Designing an antibody Fv against an Hpt domain-containing protein

The target is an Hpt domain-containing protein from Bowmanella, possibly just one domain of it: MAIDLSKLSRHVGDISSEDEQDLLSTFHSGLILRHQDVVNAVKQRDWQRLKTLTHSLKSSSLYYGAKQLHLCCEQGEQLAGARQLDLDVIQDWLVSFTKHSQAAQHALAEALAQLEAGHDRT

The starting design, with VH and VL each numbered sequentially: VH: EVKLVESGGGLVQPGGSLKLSCATSGFTFSKNYMYWVRQNSEKRLEWVAFISRSGDRTFYADIVKGRFTISRDNAKNTLYLQMSRLKSEDTAMYYCTRRPIPFDFDKPGGWAFADWGQGTLVTVSA VL: DIQMTQTTSSLSASLGDRVTISCRASQDIDNFLNWYQQKPDGTVKLLIFYASILQSGVPSRFSGSGSGTDYSLTISNLEQEDIATYFCQQEDNNRYTFGGGTKLEIL

Predicted structure:
Amino acid sequence: MAIDLSKLSRHVGDISSEDEQDLLSTFHSGLILRHQDVVNAVKQRDWQRLKTLTHSLKSSSLYYGAKQLHLCCEQGEQLAGARQLDLDVIQDWLVSFTKHSQAAQHALAEALAQLEAGHDRT
Amino acid sequence: EVKLVESGGGLVQPGGSLKLSCATSGFTFSKNYMYWVRQNSEKRLEWVAFISRSGDRTFYADIVKGRFTISRDNAKNTLYLQMSRLKSEDTAMYYCTRRPIPFDFDKPGGWAFADWGQGTLVTVSA
Amino acid sequence: DIQMTQTTSSLSASLGDRVTISCRASQDIDNFLNWYQQKPDGTVKLLIFYASILQSGVPSRFSGSGSGTDYSLTISNLEQEDIATYFCQQEDNNRYTFGGGTKLEIL
């Protein structure tokens, strides 16, 4: 499961469907942008930027119920902070990150489409 | 820089009324949930009230329900707390607080009370 | 309702010490537990959220741990600016209950 949206409702509580759409849209847009930033940081071997990006994504993905992406970002933060970096390990990590980021993006797009179509049972 | 500046505190008699204000800057106020948290003379922190981004949803701690009203003016970037039928146990420092949206990379963090004002003191005494 | 207990109300330590502050929830809160520092002048600062994630700009000598009902804040290598009262707070529901606080003093 790429996204568990029940985690969001547990913390936010009694909010409107419009608020929920805006929160999901914010996460979706942010994840697309930060995914590209992660790819660029790896290409440029900017490990401090990679550490900052994965740290931020680690926290964000947790609150929106993206558990696999959260675990992946936790691993990426550790790799980027290591004293001796193995580029092959980082590339393998980037493949896994891309898989989980894209799965989360797809699930968010589907959830947003359902909310906009008015199929939300609330 | 995020700023939250409370005002409107003071000395009031039991049964009285007081309206607190919180002027905000450094973030998009209309996109943020806003809160009041108070700290009593025993230094205990307690959440008081919540308001949704548009103001259409509000929620209160049981001990203030029916007496306090949280409101906001998104055009003025200002949060309010109208307090009525004040009791001695309402004596506290009142803090305006914000729980940031998790994807604010300028101020990253979880959905915790990350931004606090300096507080405004309300004293309810005969 | 969820109750948050900090059994130690006051703790004394020396500069350079490692101190641990405990917090207990009346029920499992699934790591939705935050830590705050309140300085003597009254200013409040978020230190840790989700039990163990360090807030941006907070020194790495602060760390959080725990799960379920039992949580801890650890300060390694205590510094003068760490003199403060520390509060835990749950966000497993929208009542945001705070612990009673633990005041840290320098001997």

All structures and binding effects described here are computed rather than measured.

Trial 1 makes the substitution VH Arg53Ser, and predicted affinity goes down. In CDR-H2, the arginine forms salt bridges with target Asp19 and Asp22. Short, neutral serine cannot replace them, a likely cause of the loss, though the variant cannot be placed reliably. The starting design remains the template, the best so far, on which each trial builds.

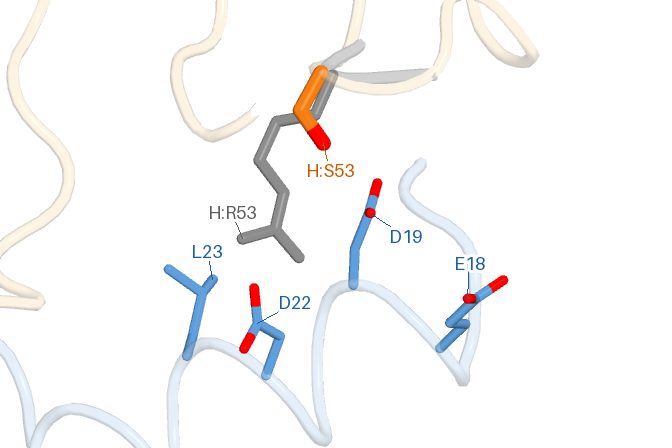
VH Arg53Ser laid onto the earlier pose, with the old side chain gray, the new one orange, and target Glu18, Asp19, Asp22 and Leu23 blue. Only one of the repeated predictions is pictured each time, with dashes for its possible hydrogen bonds; only those that persist from model to model count as bonds in the text.

In trial 2, the predicted outcome for VL Ile53Phe, against the template, is a gain. This CDR-L2 isoleucine only grazes target His55 and Leu62, whereas phenylalanine rests against Lys58 and Leu62, probably because the ring reaches farther. CDR-H3 contacts also rearrange, with VH Pro102 losing its backbone hydrogen bond to target Ser60. The variant becomes the template.

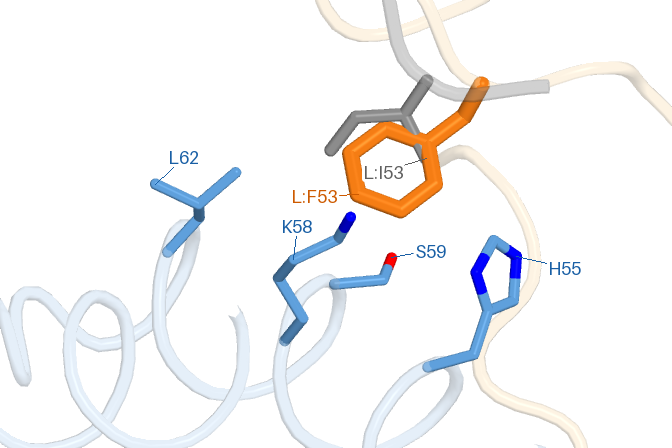
VL Ile53Phe beside target His55, Lys58, Ser59 and Leu62.

With VH Phe105Ile in trial 3, modelled binding appears greatly diminished. The CDR-H3 phenylalanine lies against target Phe27, Gly30, Arg34 and Ser60. A smaller, branched side chain probably cannot span that patch, although the variant has no dependable pose to confirm this. Phenylalanine stays.

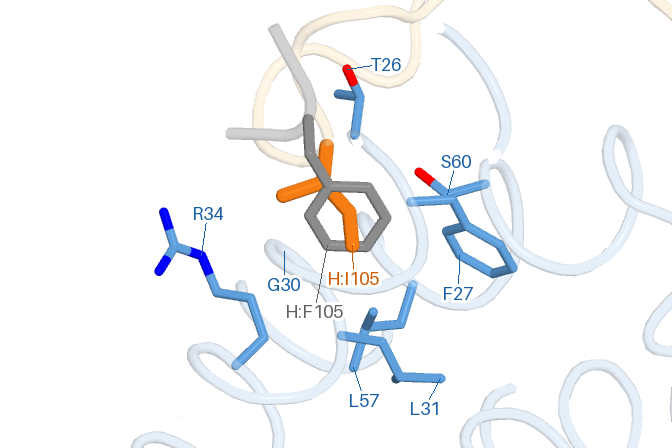
VH Phe105Ile near target Phe27, Gly30, Arg34 and Ser60.

Trial 4 tests VH Ile101Phe, and predicted affinity falls. In CDR-H3, isoleucine touches both target Val12 and Leu23, while phenylalanine keeps only Leu23. Shape seems to matter more than bulk on this aliphatic surface, and the substitution is dropped.

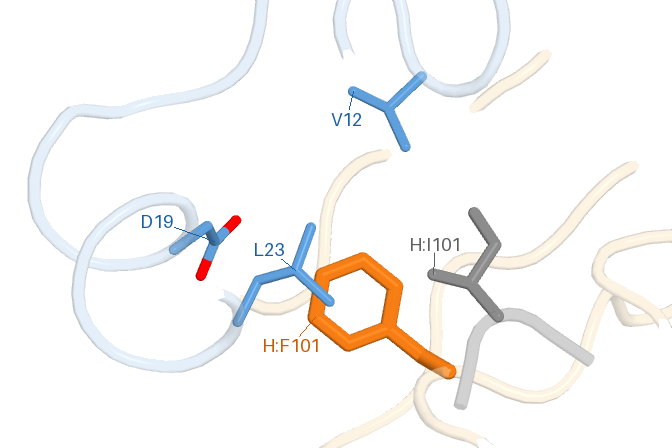
VH Ile101Phe with target Val12, Asp19 and Leu23.

In trial 5, the computed outcome for VH Arg99Phe/VL Tyr96Thr is a large loss. The CDR-H3 arginine donates a hydrogen bond to the backbone of target His11, which a phenylalanine side chain cannot do. The CDR-L3 tyrosine only brushes target Val12. With two changes and no trustworthy pose, neither can be blamed alone. The template stands.

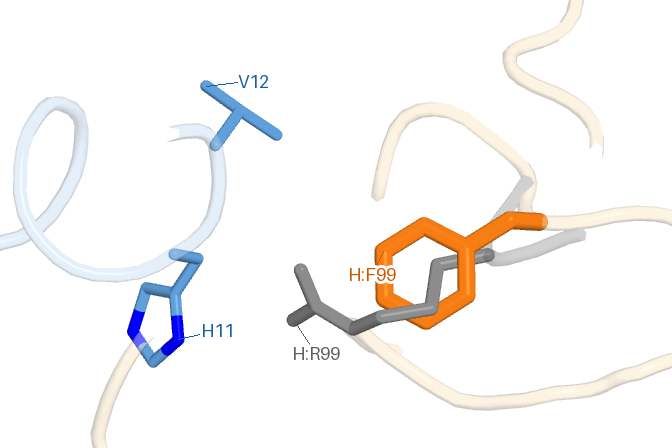
VH Arg99Phe beside target His11 and Val12.

In the presence of VH Trp111Phe, in trial 6, predicted binding appears diminished. The CDR-H3 tryptophan nestles among target Leu8, Val12, Tyr63 and Tyr64. Phenylalanine loses Tyr64, although it adds contact with His11 and a backbone hydrogen bond to Tyr63. The larger indole probably fills this hydrophobic site better, and it is retained.

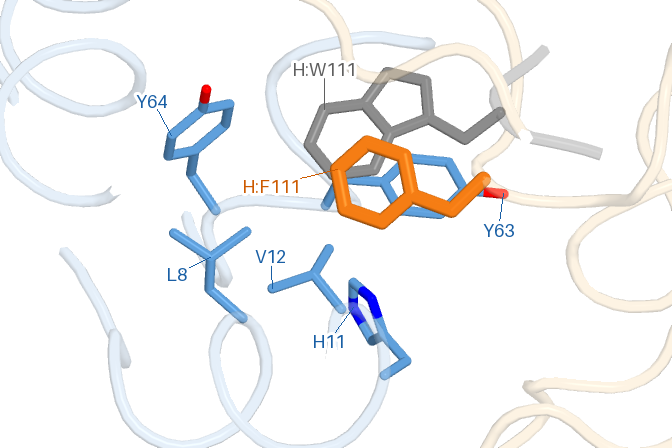
VH Trp111Phe among target Leu8, His11, Val12, Tyr63 and Tyr64.

Trial 7 makes VL Tyr96Lys, and predicted affinity drops sharply. Tyrosine skims target Val12 and lysine skims Arg10 and His11, so direct contacts explain little. A positive charge near Arg10 may be unfavorable, and elsewhere VH Tyr33 loses its hydrogen bond to target Asp19. Tyrosine stays.

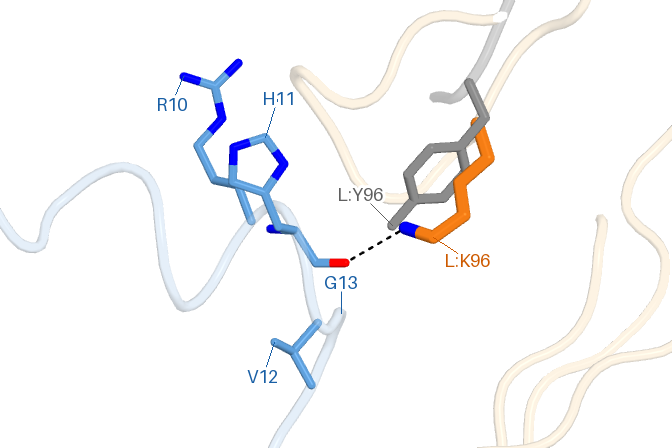
VL Tyr96Lys near target Arg10, His11, Val12 and Gly13.

In trial 8, the predicted outcome for VH Phe103Leu/VH Trp111Leu is a large loss. In the template, VH Phe103 meets target Asp22 and Leu23, while VH Trp111 meets Leu8, Val12, Tyr63 and Tyr64. Shrinking both CDR-H3 aromatics plausibly removes too much packing surface, but the pose is uncertain and this trial cannot separate their effects. The pair is discarded.

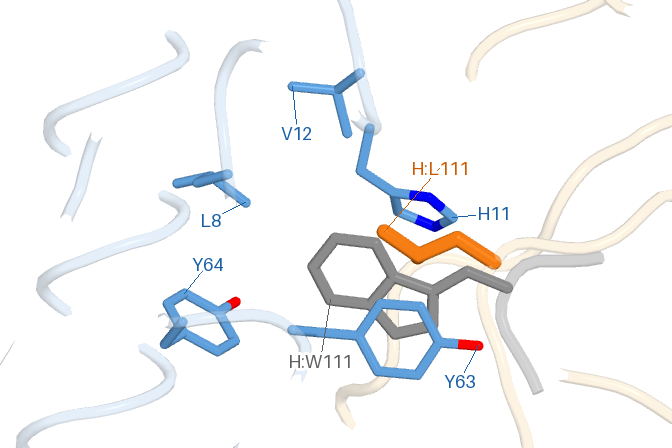
VH Trp111Leu among target Leu8, Val12, Tyr63 and Tyr64.

With VL Tyr50Leu in trial 9, modelled binding appears enhanced. The CDR-L2 tyrosine contacts only target Leu62, whereas leucine contacts Ser59, Leu62 and Tyr63, suggesting that a compact hydrophobic group sits better against this helix. The gain comes even though target Asp19 loses its hydrogen bond to VH Tyr33 and its salt bridge to VH Arg53. This variant is the new template.

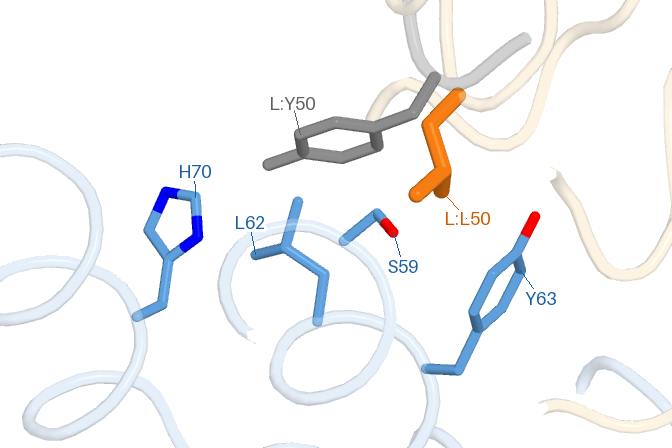
VL Tyr50Leu beside target Ser59, Leu62 and Tyr63.

Trial 10 tests VH Phe103Leu alone, and predicted affinity is about level. In the current template, phenylalanine lies against target Phe27, Gly30, Leu57 and Ser60. Leucine keeps these and adds Leu31, so a ring seems dispensable. That points to VH Trp111Leu as the likelier liability in trial 8, although the template has changed since. The substitution is not adopted.

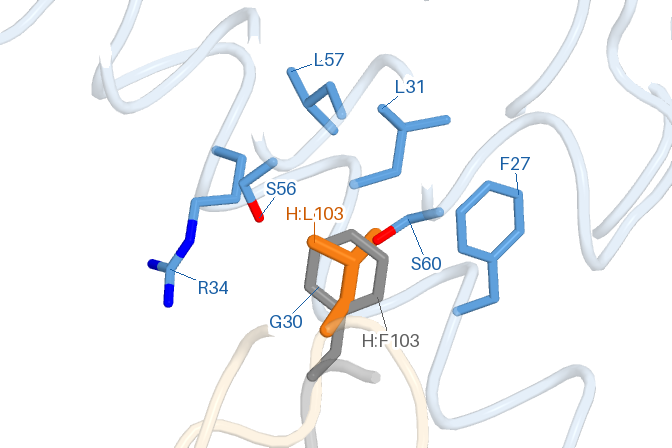
VH Phe103Leu with target Phe27, Gly30, Leu31, Leu57 and Ser60.

In trial 11, the computed outcome for VH Arg53Val is a wash. The arginine now only grazes target Asp19, Asp22 and Leu23, and valine grazes Asp19. Unlike in trial 1, there are no salt bridges to lose, which may explain the different result. The template is unchanged.

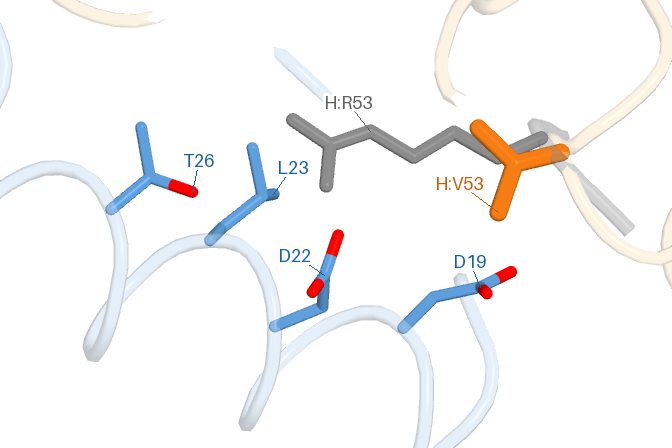
VH Arg53Val near target Asp19, Asp22, Leu23 and Thr26.

With VL Phe32Trp/VL Phe49Ile in trial 12, predicted binding appears greatly diminished. In CDR-L1, tryptophan keeps target His11 but trades Arg10 for Tyr63. In the framework, isoleucine gives up phenylalanine's contact with target Ser59. VL Asp30 also loses its salt bridge to target Lys7. Added bulk at one site, lost packing at the other, or both could be responsible, and neither change is kept.

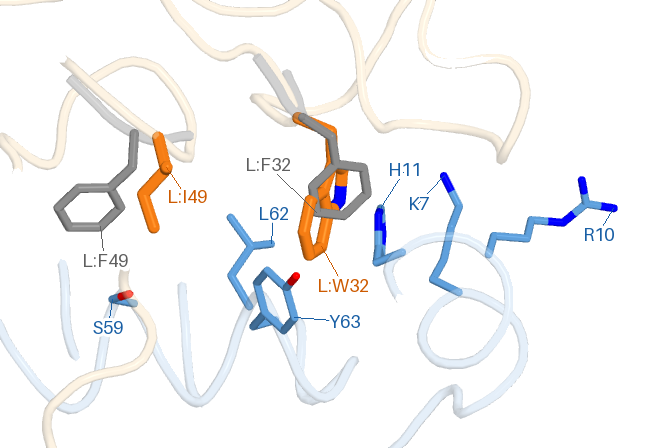
VL Phe32Trp/VL Phe49Ile with target Lys7, Arg10, His11, Ser59 and Tyr63.

Trial 13 makes VL Glu91Lys, and predicted affinity falls steeply. The CDR-L3 glutamate touches target His11 and hydrogen-bonds to it. Lysine keeps the contact without the bond, and the binder shifts on the target. Reversing the charge probably suits this region poorly, given the basic target Arg10 nearby. Glutamate stays.

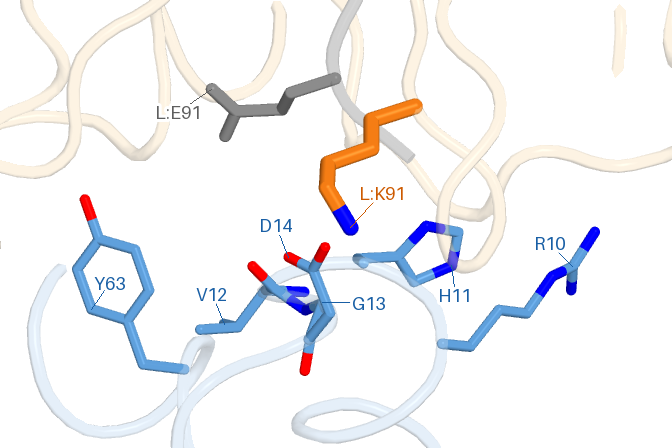
VL Glu91Lys near target Arg10, His11, Val12 and Asp14.

In trial 14, the predicted outcome for VL Ile29Tyr/VL Asp92Gln is little change. Either residue at the CDR-L1 position only brushes target Arg10, while glutamine in CDR-L3 forfeits aspartate's salt bridge to it. New contacts elsewhere, including a restored salt bridge from VH Arg53 to target Asp19, may compensate. The template stands.

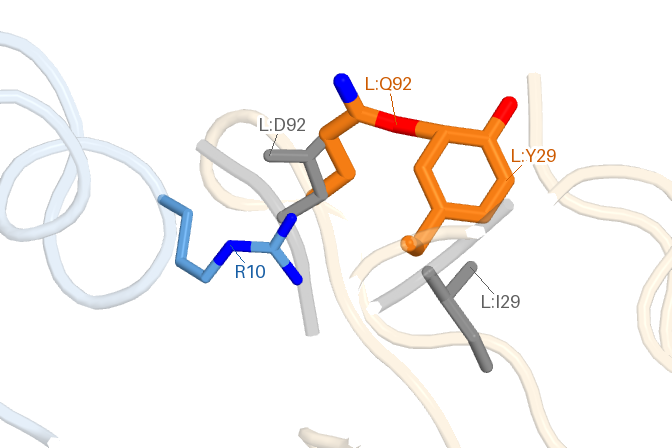
VL Ile29Tyr/VL Asp92Gln beside target Arg10.

In the presence of VH Asp104Thr, in trial 15, modelled binding appears essentially unaffected. Neither side chain makes lasting contact with the target, which probably explains why this CDR-H3 position tolerates losing its charge. The substitution is not carried forward.

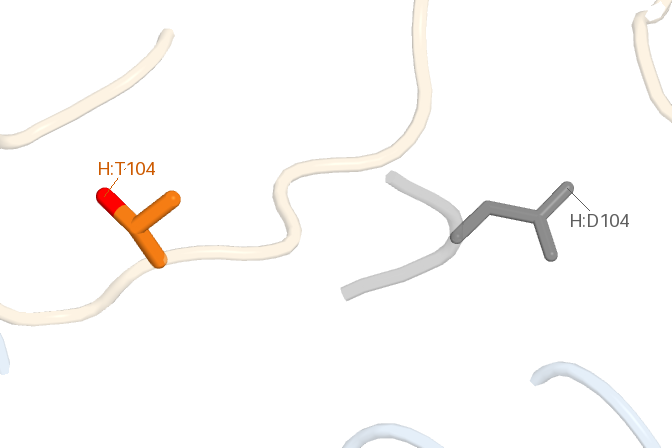
VH Asp104Thr, with the old binder laid onto the new pose and no target residue close enough to draw.

Trial 16 tests VH Arg57Lys/VH Pro102Gly, and predicted affinity goes up. The CDR-H2 arginine makes a salt bridge with target Asp14, hydrogen-bonds to its backbone, and touches Ile15 and Ser16; lysine keeps only Ile15. In CDR-H3, proline rests on target Tyr63, while glycine merely skims Leu23 and Tyr64. These reduced contacts do not explain the gain. A more flexible loop may settle better, as VH Ile101 regains target Val12, but neither substitution can take sole credit. Both are kept.

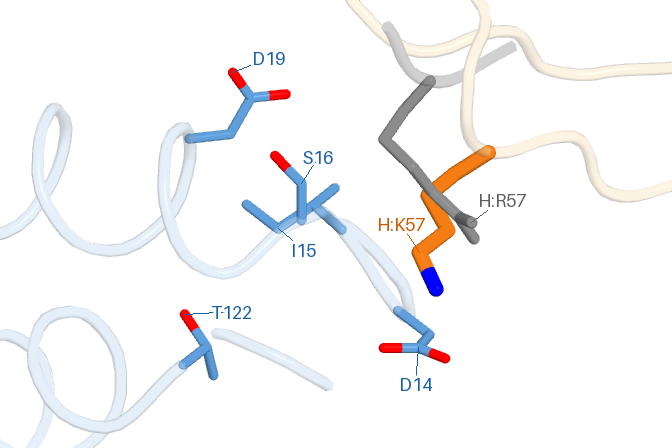
VH Arg57Lys near target Asp14, Ile15, Ser16 and Asp19.

The best design overall carries VH Arg57Lys/VH Pro102Gly/VL Tyr50Leu/VL Ile53Phe and is predicted to bind far better than the start: VH: EVKLVESGGGLVQPGGSLKLSCATSGFTFSKNYMYWVRQNSEKRLEWVAFISRSGDKTFYADIVKGRFTISRDNAKNTLYLQMSRLKSEDTAMYYCTRRPIGFDFDKPGGWAFADWGQGTLVTVSA VL: DIQMTQTTSSLSASLGDRVTISCRASQDIDNFLNWYQQKPDGTVKLLIFLASFLQSGVPSRFSGSGSGTDYSLTISNLEQEDIATYFCQQEDNNRYTFGGGTKLEIL

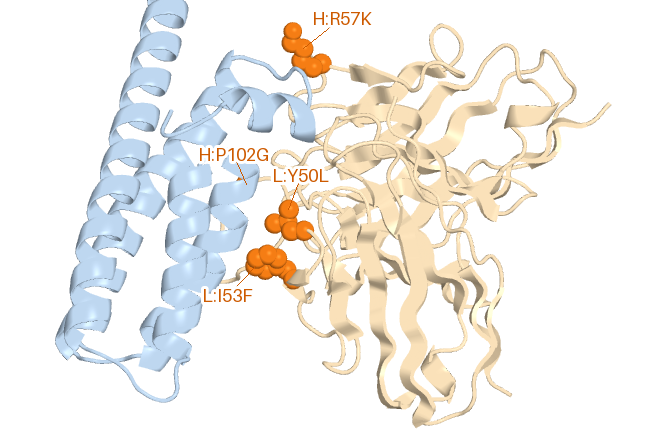
The whole final complex, with the target pale blue, the binder pale orange, and side chains that differ from the start as orange spheres.

Against this target, the predictions favor a hydrophobic CDR-H3 with carefully matched shapes. They prefer large aromatics at VH Trp111, against target Leu8, Val12, Tyr63 and Tyr64, and at VH Phe105, against target Gly30 and Arg34. Branched VH Ile101 suits target Val12 and Leu23, while VH position 103 accepts phenylalanine or leucine. In CDR-L2, compact VL Leu50 and aromatic VL Phe53 cover the target helix from His55 to Tyr63. VH Lys57 and VH Gly102 are favored as a pair.

Around target Lys7, Arg10 and His11, the favored design offers polar partners: acidic VL Asp30, VL Glu91 and VL Asp92, the last apparently replaceable, with VH Arg99 and VL Tyr96 hydrogen-bonding to the His11 backbone. The predictions argue against lysine at VL 91 or 96, smaller side chains at VH 105 or 111, phenylalanine at VH 101, and removing VH Arg53 while it holds its salt bridges. They also disfavor the pairs VH Arg99Phe/VL Tyr96Thr and VL Phe32Trp/VL Phe49Ile.